Designing a minibinder against a DUF218 domain-containing protein from Magnetofaba australis

Target sequence: MSYPPGSTLALMIIAFVLLRWRPKWARWALGIGIVTLYLATIPALSGPLIKYMETRYAPLSDTAARESGAQAIVILGSGRYPQAPEYGGEDTLSTNGVTRVRYGARLHRVTGLPILVSGGRPYDEEISEAEIMRRVLEEEYRLPTRWVEDRSRNTIENARFSAEMLHKEGIHRVLLVSHSRYMSRAMQAFTSAGLDPIPAPTLFRTKETQQGLILWLPRTTSDMRAVLHEYLGMLYYMFQ

Starting binder sequence: SKEKEEAIELTKILIFMVKMDKKFVEAVGDEIMREIYKNGPKDNLEPEPVPNETMDILVALDAMEDIAEKLLKALKAL

Modelled complex:
Amino acid sequence: MSYPPGSTLALMIIAFVLLRWRPKWARWALGIGIVTLYLATIPALSGPLIKYMETRYAPLSDTAARESGAQAIVILGSGRYPQAPEYGGEDTLSTNGVTRVRYGARLHRVTGLPILVSGGRPYDEEISEAEIMRRVLEEEYRLPTRWVEDRSRNTIENARFSAEMLHKEGIHRVLLVSHSRYMSRAMQAFTSAGLDPIPAPTLFRTKETQQGLILWLPRTTSDMRAVLHEYLGMLYYMFQ
Amino acid sequence: SKEKEEAIELTKILIFMVKMDKKFVEAVGDEIMREIYKNGPKDNLEPEPVPNETMDILVALDAMEDIAEKLLKALKAL
Repeated sequence: MSYPPGSTLALMIIAFVLLRWRPKWARWALGIGIVTLYLATIPALSGPLIKYMETRYAPLSDTAARESGAQAIVILGSGRYPQAPEYGGEDTLSTNGVTRVRYGARLHRVTGLPILVSGGRPYDEEISEAEIMRRVLEEEYRLPTRWVEDRSRNTIENARFSAEMLHKEGIHRVLLVSHSRYMSRAMQAFTSAGLDPIPAPTLFRTKETQQGLILWLPRTTSDMRAVLHEYLGMLYYMFQ
Repeated sequence: SKEKEEAIELTKILIFMVKMDKKFVEAVGDEIMREIYKNGPKDNLEPEPVPNETMDILVALDAMEDIAEKLLKALKAL
């Protein structure tokens, strides 16, 4: 049995303080937190919410990419296919990683801009996501990668370490490749790191949300169950 | 009005709790992914773990936060 996460303990302390000092607002806060998290897990509601985020950044035209004034292409890692048997048991790109690398390669061919790949070893893997992307770009797409940022463990670090490498060469404006629905997170991180990112979103999943009552059932994957289980466990301890 | 002031306070609480939900989901998701990569996928026929539900939850919460911020701005303008 593992300990509660530090963030869980912090939330319990905050809730306890609010219940003592502002019980009306504490009950609203707990109710709101449960409801918002639950609604985020229901496809009928999460789908339109994700589409809302997905449409915040328009597709980047080839003309806009060439005329952007960008000085580099940054491709953000998106996981890996671990120990792939058809690749000799080596890690390679996840499905999402292939989508990003493919689009980044297209942008390179359209613009001629040099490529930075960013992604580390967040779970102490032997090879970084950036090195996997570099190998695929060079061996399968026959395109050079100019920078390999392999120290990052999250999007904030992707941005910070990429900015360090690029600023050394006087590069500030970049085409930032990520999935359309994750673009807002990436843009915030890269802007905060002192770069001038231009969004280059890929994989637009525009699905209708009018698909019957099944969309109102919670998703039942292990990730969803674990999130809900931890949240309900936290609430249980707060009301003991 | 008193009703307007309560709506503003509830909206501020909504924004705060959505931010806390995001931190909670990030922490749980990171622990889940760390366990999967340490122990490997449970089914070797699946090329990667069921991968993006944590991120999809986070994106949905991002949308709720953005909408709530716009609502707060509109309420304050009344």

All structures here are computer models, so every effect on binding is a prediction rather than a measurement.

1. The first variant puts arginine in place of Leu61, a residue of the binder's second helix that rests against the target's Ala40. Compared with the parent sequence (the best design so far, here the starting one), is this a predicted gain, loss, or neutral change in binding? Result: A large loss. The model no longer places the binder with confidence. A small nonpolar patch offers nothing to offset arginine's charge, which probably explains the cost.

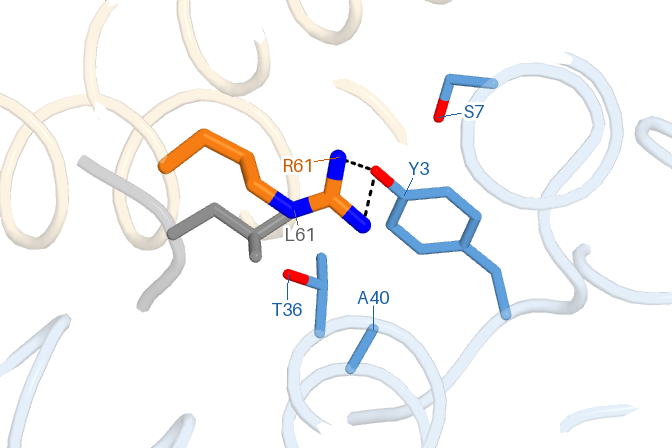
Arginine in place of Leu61 near the target's Thr36 and Ala40, with the old side chain gray, the new one orange and target residues blue. Dashes in these pictures mark polar contacts in a single prediction; some don't hold up in repeat predictions, and the text doesn't count them.

2. What happens to predicted affinity with asparagine in place of Asp43, a binder loop residue that has no lasting contact with the target? Result: Affinity holds steady, and the parent sequence stays. Asn43 also keeps clear of the target, so the charge here seems to matter little. Elsewhere, the binder's Glu53 comes near the target's similarly charged Asp223, without evident cost.

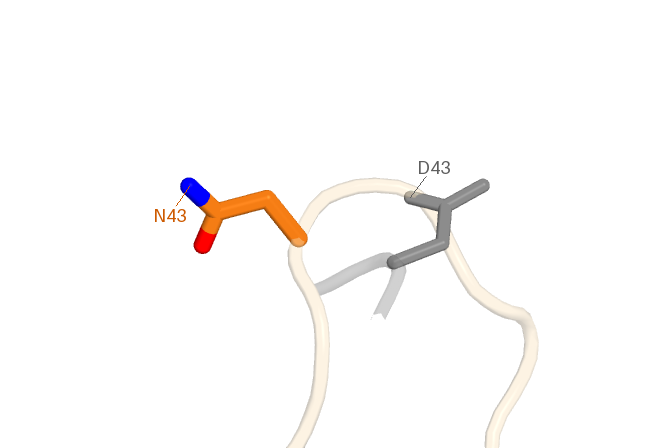
Asparagine in place of Asp43, with no target residue near enough to be drawn.

3. Met17, in the binder's first helix, lies against the target's Ala29 and Gly33. With tryptophan in place of Met17, does predicted binding go up, go down, or stay flat? Result: Down. No reliable binding mode emerges. Alanine and glycine leave a shallow surface on the target helix that flexible methionine can follow, and a broad, rigid ring may hold the helices apart.

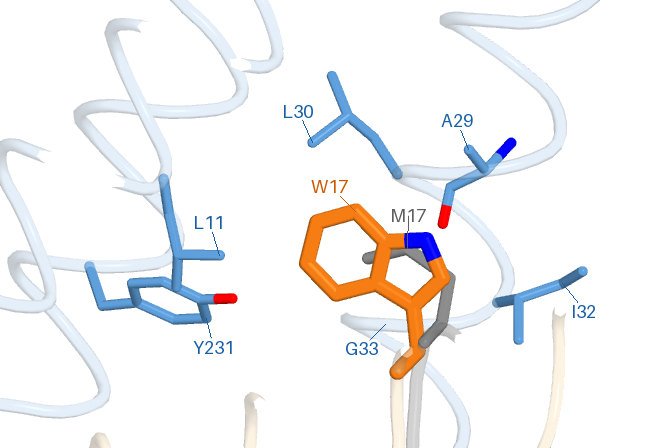
Tryptophan in place of Met17, beside the target's Ala29, Ile32 and Gly33.

4. This variant has tryptophan in place of Glu31 and isoleucine in place of Tyr37 in the first helix, plus threonine in place of Glu48 and asparagine in place of Leu58 in the second. In the parent sequence, Glu31 touches the target's Pro5, Tyr37 meets its Pro82 and Tyr123, and Leu58 leans on its Arg185. Glu48 touches the target's Ser94 and hydrogen-bonds to Thr95. Is the prediction a gain, a loss, or neutral? Result: A large loss, with the binder's position left uncertain. Threonine may be too short to keep the glutamate's hydrogen bonds, but the blame cannot be assigned to any one swap.

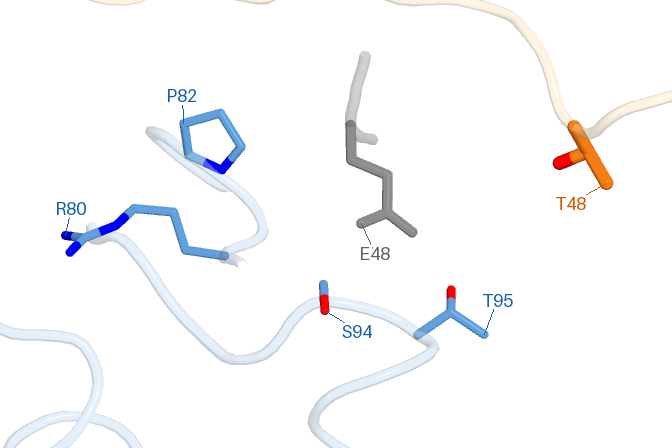
Threonine in place of Glu48 near the target's Ser94 and Thr95, with the variant overlaid on the parent sequence's pose.

5. Ala60, in the binder's second helix, nestles among the target's Ala40, Ser46 and Leu49. How does expected affinity respond to phenylalanine in place of Ala60? Result: Affinity falls, and the model finds no convincing fit. The surroundings are largely nonpolar, so the likely problem is size: a space that suits a methyl group may have no room for an aromatic ring.

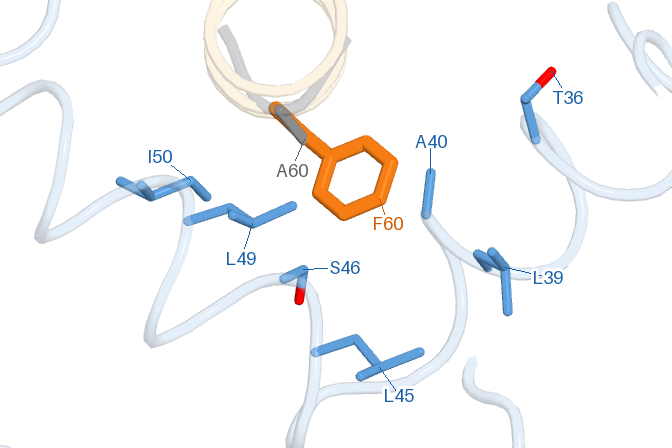
Phenylalanine in place of Ala60, among the target's Ala40, Ser46 and Leu49.

6. The first helix receives isoleucine in place of Glu9, tyrosine in place of Ile13 and valine in place of Arg34, while the second receives aspartate in place of Leu58. Glu9 has no regular partner, Ile13 sits against the target's Trp25, Ala29 and Ile32, Arg34 lies on its Tyr123, and Leu58 on its Arg185. Is modeled binding up, down, or flat? Result: Far down, with no dependable placement of the binder. Tyrosine could crowd the nonpolar site of Ile13. This is also the second poor variant to make position 58 polar, though neither tests that swap alone.

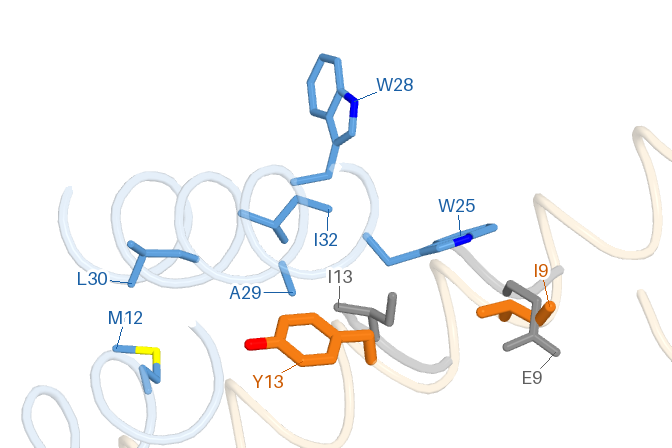
Tyrosine in place of Ile13 and isoleucine in place of Glu9, near the target's Trp25, Trp28, Ala29 and Ile32.

7. Asp62, in the binder's second helix, touches the target's Met53 and forms a salt bridge with its Arg185. Should histidine in place of Asp62 be labeled a predicted gain, loss, or neutral swap? Result: A loss. The modeled complex becomes uncertain. Histidine is bulkier and carries no negative charge, so it presumably cannot replace the salt bridge.

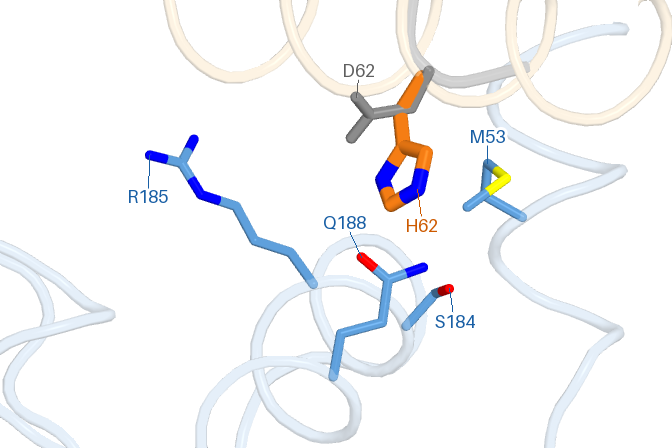
Histidine in place of Asp62, near the target's Met53 and Arg185.

8. What happens to computed affinity with arginine in place of the same Asp62, the binder's partner for the target's Met53 and Arg185? Result: Affinity falls, again without a trustworthy pose. The swap would set a positive charge beside Arg185. Since histidine also fares poorly, the simplest reading is that this position needs a compact acidic side chain.

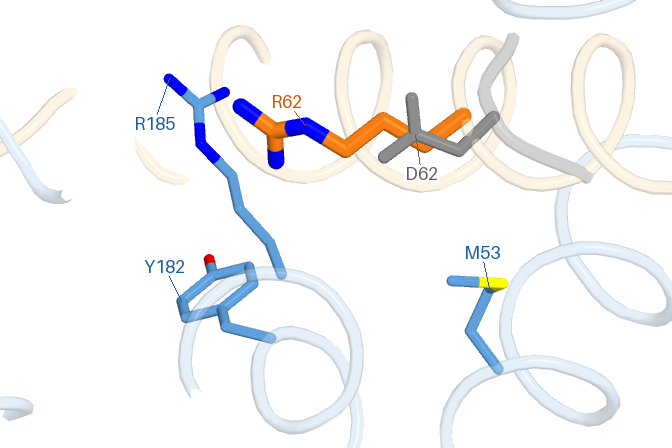
Arginine in place of Asp62, with the target's Met53, Tyr182 and Arg185.

9. Asp56, also in the second helix, touches the target's Ile50, makes a salt bridge with its Arg181 and hydrogen-bonds to its Tyr182. Does tryptophan in place of Asp56 send predicted binding up or down, or leave it flat? Result: Down. The model cannot settle on a binding arrangement. Tryptophan gives up the carboxylate that suits both polar partners, and its bulk may add to the damage.

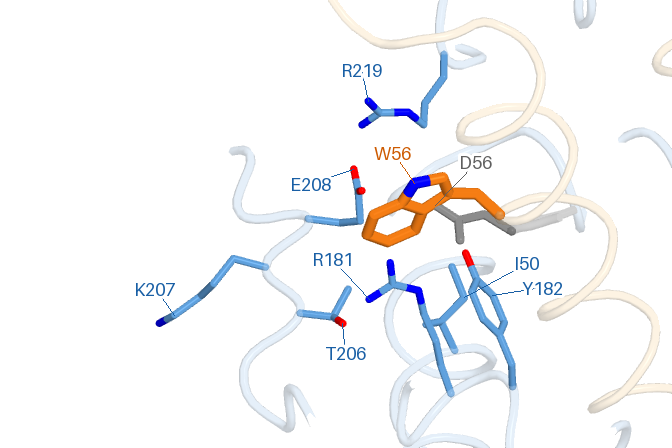
Tryptophan in place of Asp56, near the target's Ile50, Arg181 and Tyr182.

10. This variant has proline in place of Asn44 in the binder's loop, with leucine in place of Glu46, lysine in place of Pro49 and alanine in place of Val59 in the second helix. Of the old residues, only Val59 consistently touches the target, at Ile50, Met53, Arg181 and Tyr182. Is the expected effect on binding a gain, a loss, or neutral? Result: A gain, and this variant becomes the parent sequence with all four swaps. Leu46 and Lys49 both reach the target's Thr221, Ala59 keeps only Tyr182, and Pro44 has no persistent contact. The binder's Pro47 shifts from the target's Tyr81 to its Pro82. The new contacts, a stiffer loop or less crowding at position 59 could each help, but their effects cannot be separated.

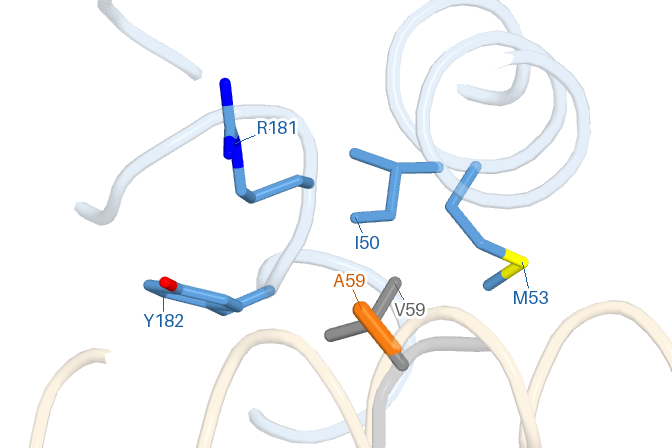
Alanine in place of Val59, with the target's Ile50, Met53, Arg181 and Tyr182.

11. The first helix now takes aspartate in place of Glu9, asparagine in place of Asp21, leucine in place of Arg34 and alanine in place of Tyr37. Glu9 grazes the target's Trp25, while Asp21 touches its Gly33 and Leu37 and hydrogen-bonds to Thr36 and the Leu37 backbone. Arg34 and Tyr37 both lie on the target's Tyr123, with Arg34 also near its Arg153 and Tyr37 against its Glu125. What happens to predicted affinity? Result: Affinity holds steady, and the swaps are not kept. Asn21 hydrogen-bonds to the target's Thr36 and Gly33 backbone, and Leu34 still rests on Tyr123. Asp9 and Ala37 only brush Trp25 and Tyr123, respectively. Unless opposing effects cancel, position 21 seems not to need a charge, nor position 37 a ring.

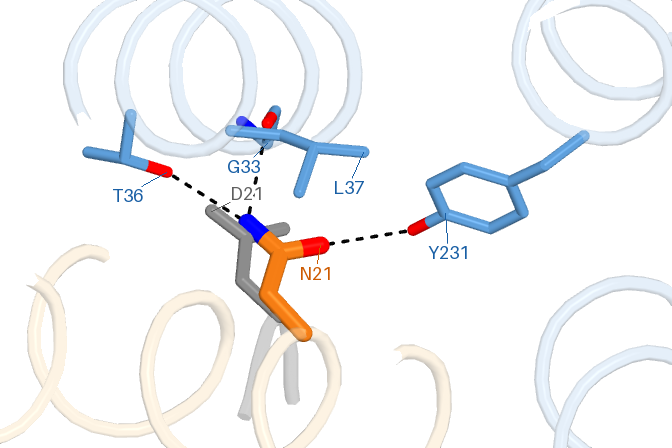
Asparagine in place of Asp21, beside the target's Gly33, Thr36 and Leu37.

12. Here the first helix has aspartate in place of Glu26 and arginine in place of Asp30, and the second has glutamate in place of Lys49 and aspartate in place of Asn52. In the parent sequence, Glu26 forms a salt bridge with the target's Arg185, Asp30 hydrogen-bonds to its Tyr123, Lys49 touches its Thr221, and Asn52 hydrogen-bonds to its Asn96. Is predicted binding up, down, or flat? Result: Far down. Asp26 and Glu49 lose regular contact with the target, Arg30 trades Tyr123 for the backbone of the target's Arg153, and Asp52 keeps its bond to Asn96. Aspartate may be too short to reach Arg185 from position 26, although the other swaps could contribute as much.

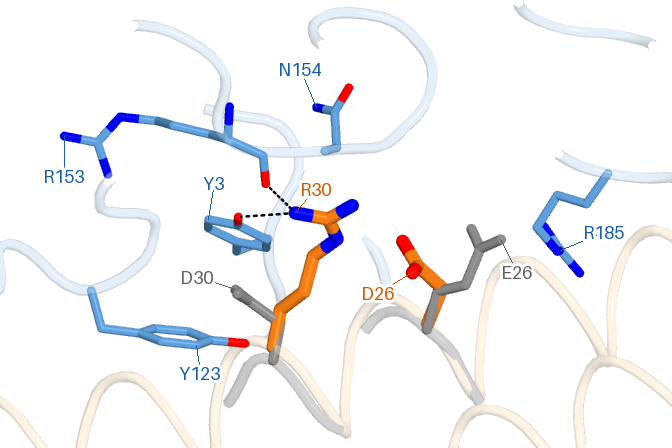
Arginine in place of Asp30 and aspartate in place of Glu26, with the target's Tyr123, Arg153 and Arg185.

13. Arg34, in the binder's first helix, lies on the target's Tyr123, close to the like charge of its Arg153. Is glutamine in place of Arg34 a predicted gain, loss, or neutral swap? Result: Neutral, so arginine stays. Gln34 keeps the Tyr123 contact, and removing the charge brings no clear benefit. As with leucine earlier, a side chain long enough to lie on the ring appears sufficient.

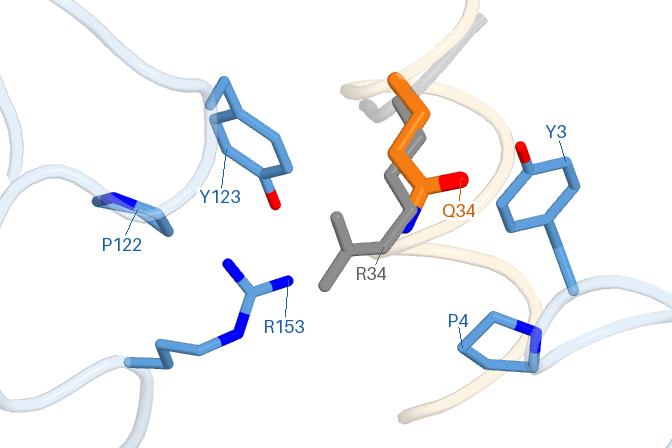
Glutamine in place of Arg34, near the target's Pro122, Tyr123 and Arg153.

14. Ile32, in the same helix, contacts the target's Asp223 and Met224. What becomes of modeled affinity with glutamine in place of Ile32? Result: Affinity holds steady, and the parent sequence is retained. Gln32 hydrogen-bonds to the backbone of the target's Leu215, while the binder's Glu53 loses touch with the target's Thr220 and Thr221. The new bond may roughly offset the lost contacts.

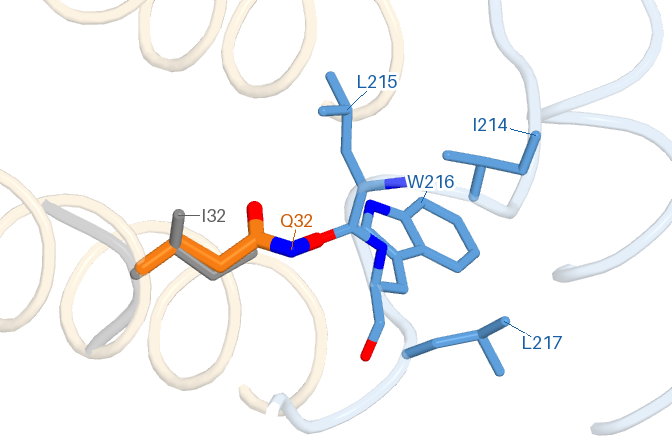
Glutamine in place of Ile32 near the target's Leu215 and Trp216, with the old binder overlaid on the new pose.

15. Pro51, in the binder's second helix, has no sustained contact with the target. With arginine in place of Pro51, is predicted binding up, down, or flat? Result: Up, and the swap is kept. Arg51 reaches a target loop, hydrogen-bonding to the Gly77 backbone and lying against Ser78 and Gly79. The binder's Val28 also gains the target's Leu228 and Tyr231, and Pro44 meets its Tyr81, while Glu53 leaves its Thr221. Arginine's long hydrogen-bond donor probably suits the exposed backbone of this glycine-rich loop, and removing proline may also steady the helix.

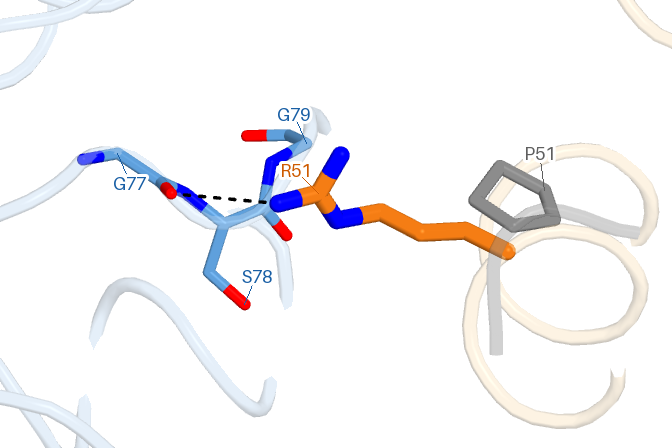
Arginine in place of Pro51, with the target's Gly77, Ser78 and Gly79.

This last variant is the best overall, with a confidently modeled interface and far better predicted binding than the start. It carries Pro44, Leu46, Lys49, Arg51 and Ala59.

Final binder sequence: SKEKEEAIELTKILIFMVKMDKKFVEAVGDEIMREIYKNGPKDPLLPEKVRNETMDILAALDAMEDIAEKLLKALKAL

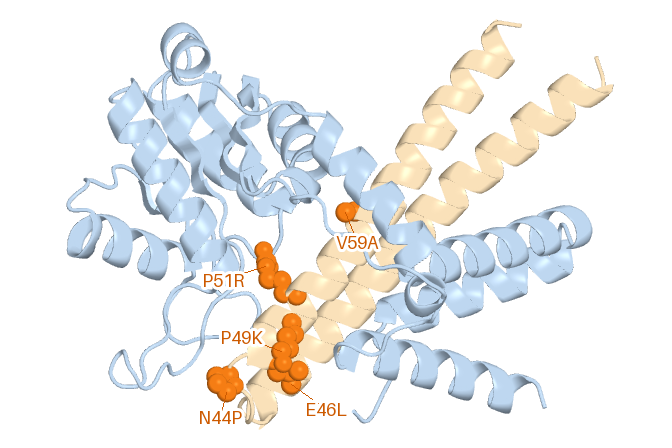
The whole final complex, with the target pale blue, the binder pale orange and the side chains that differ from the start as orange spheres.

What does this target want from a binder? The predictions favor closely fitting nonpolar side chains along its Ala29 to Leu49 region: flexible methionine at binder position 17, small alanine at 60 and leucine at 61. The binder's Ile13, Phe24, Val28 and Met64 extend the modeled nonpolar interface, though none is tested alone.

The predictions also favor acids facing the target's arginines, with Asp56 opposite Arg181, and Asp62 and probably Glu26 opposite Arg185. Arginine at binder position 51 suits the target's Gly77 loop, and the binder's Glu48 and Asn52 supply hydrogen bonds nearby at the target's Thr95 and Asn96. Binder positions 32, 34 and 43 appear more tolerant. The swaps to avoid, on these predictions, are bulky rings at 17, 56 or 60, a positive charge at 61, and loss of the acid at 56 or 62.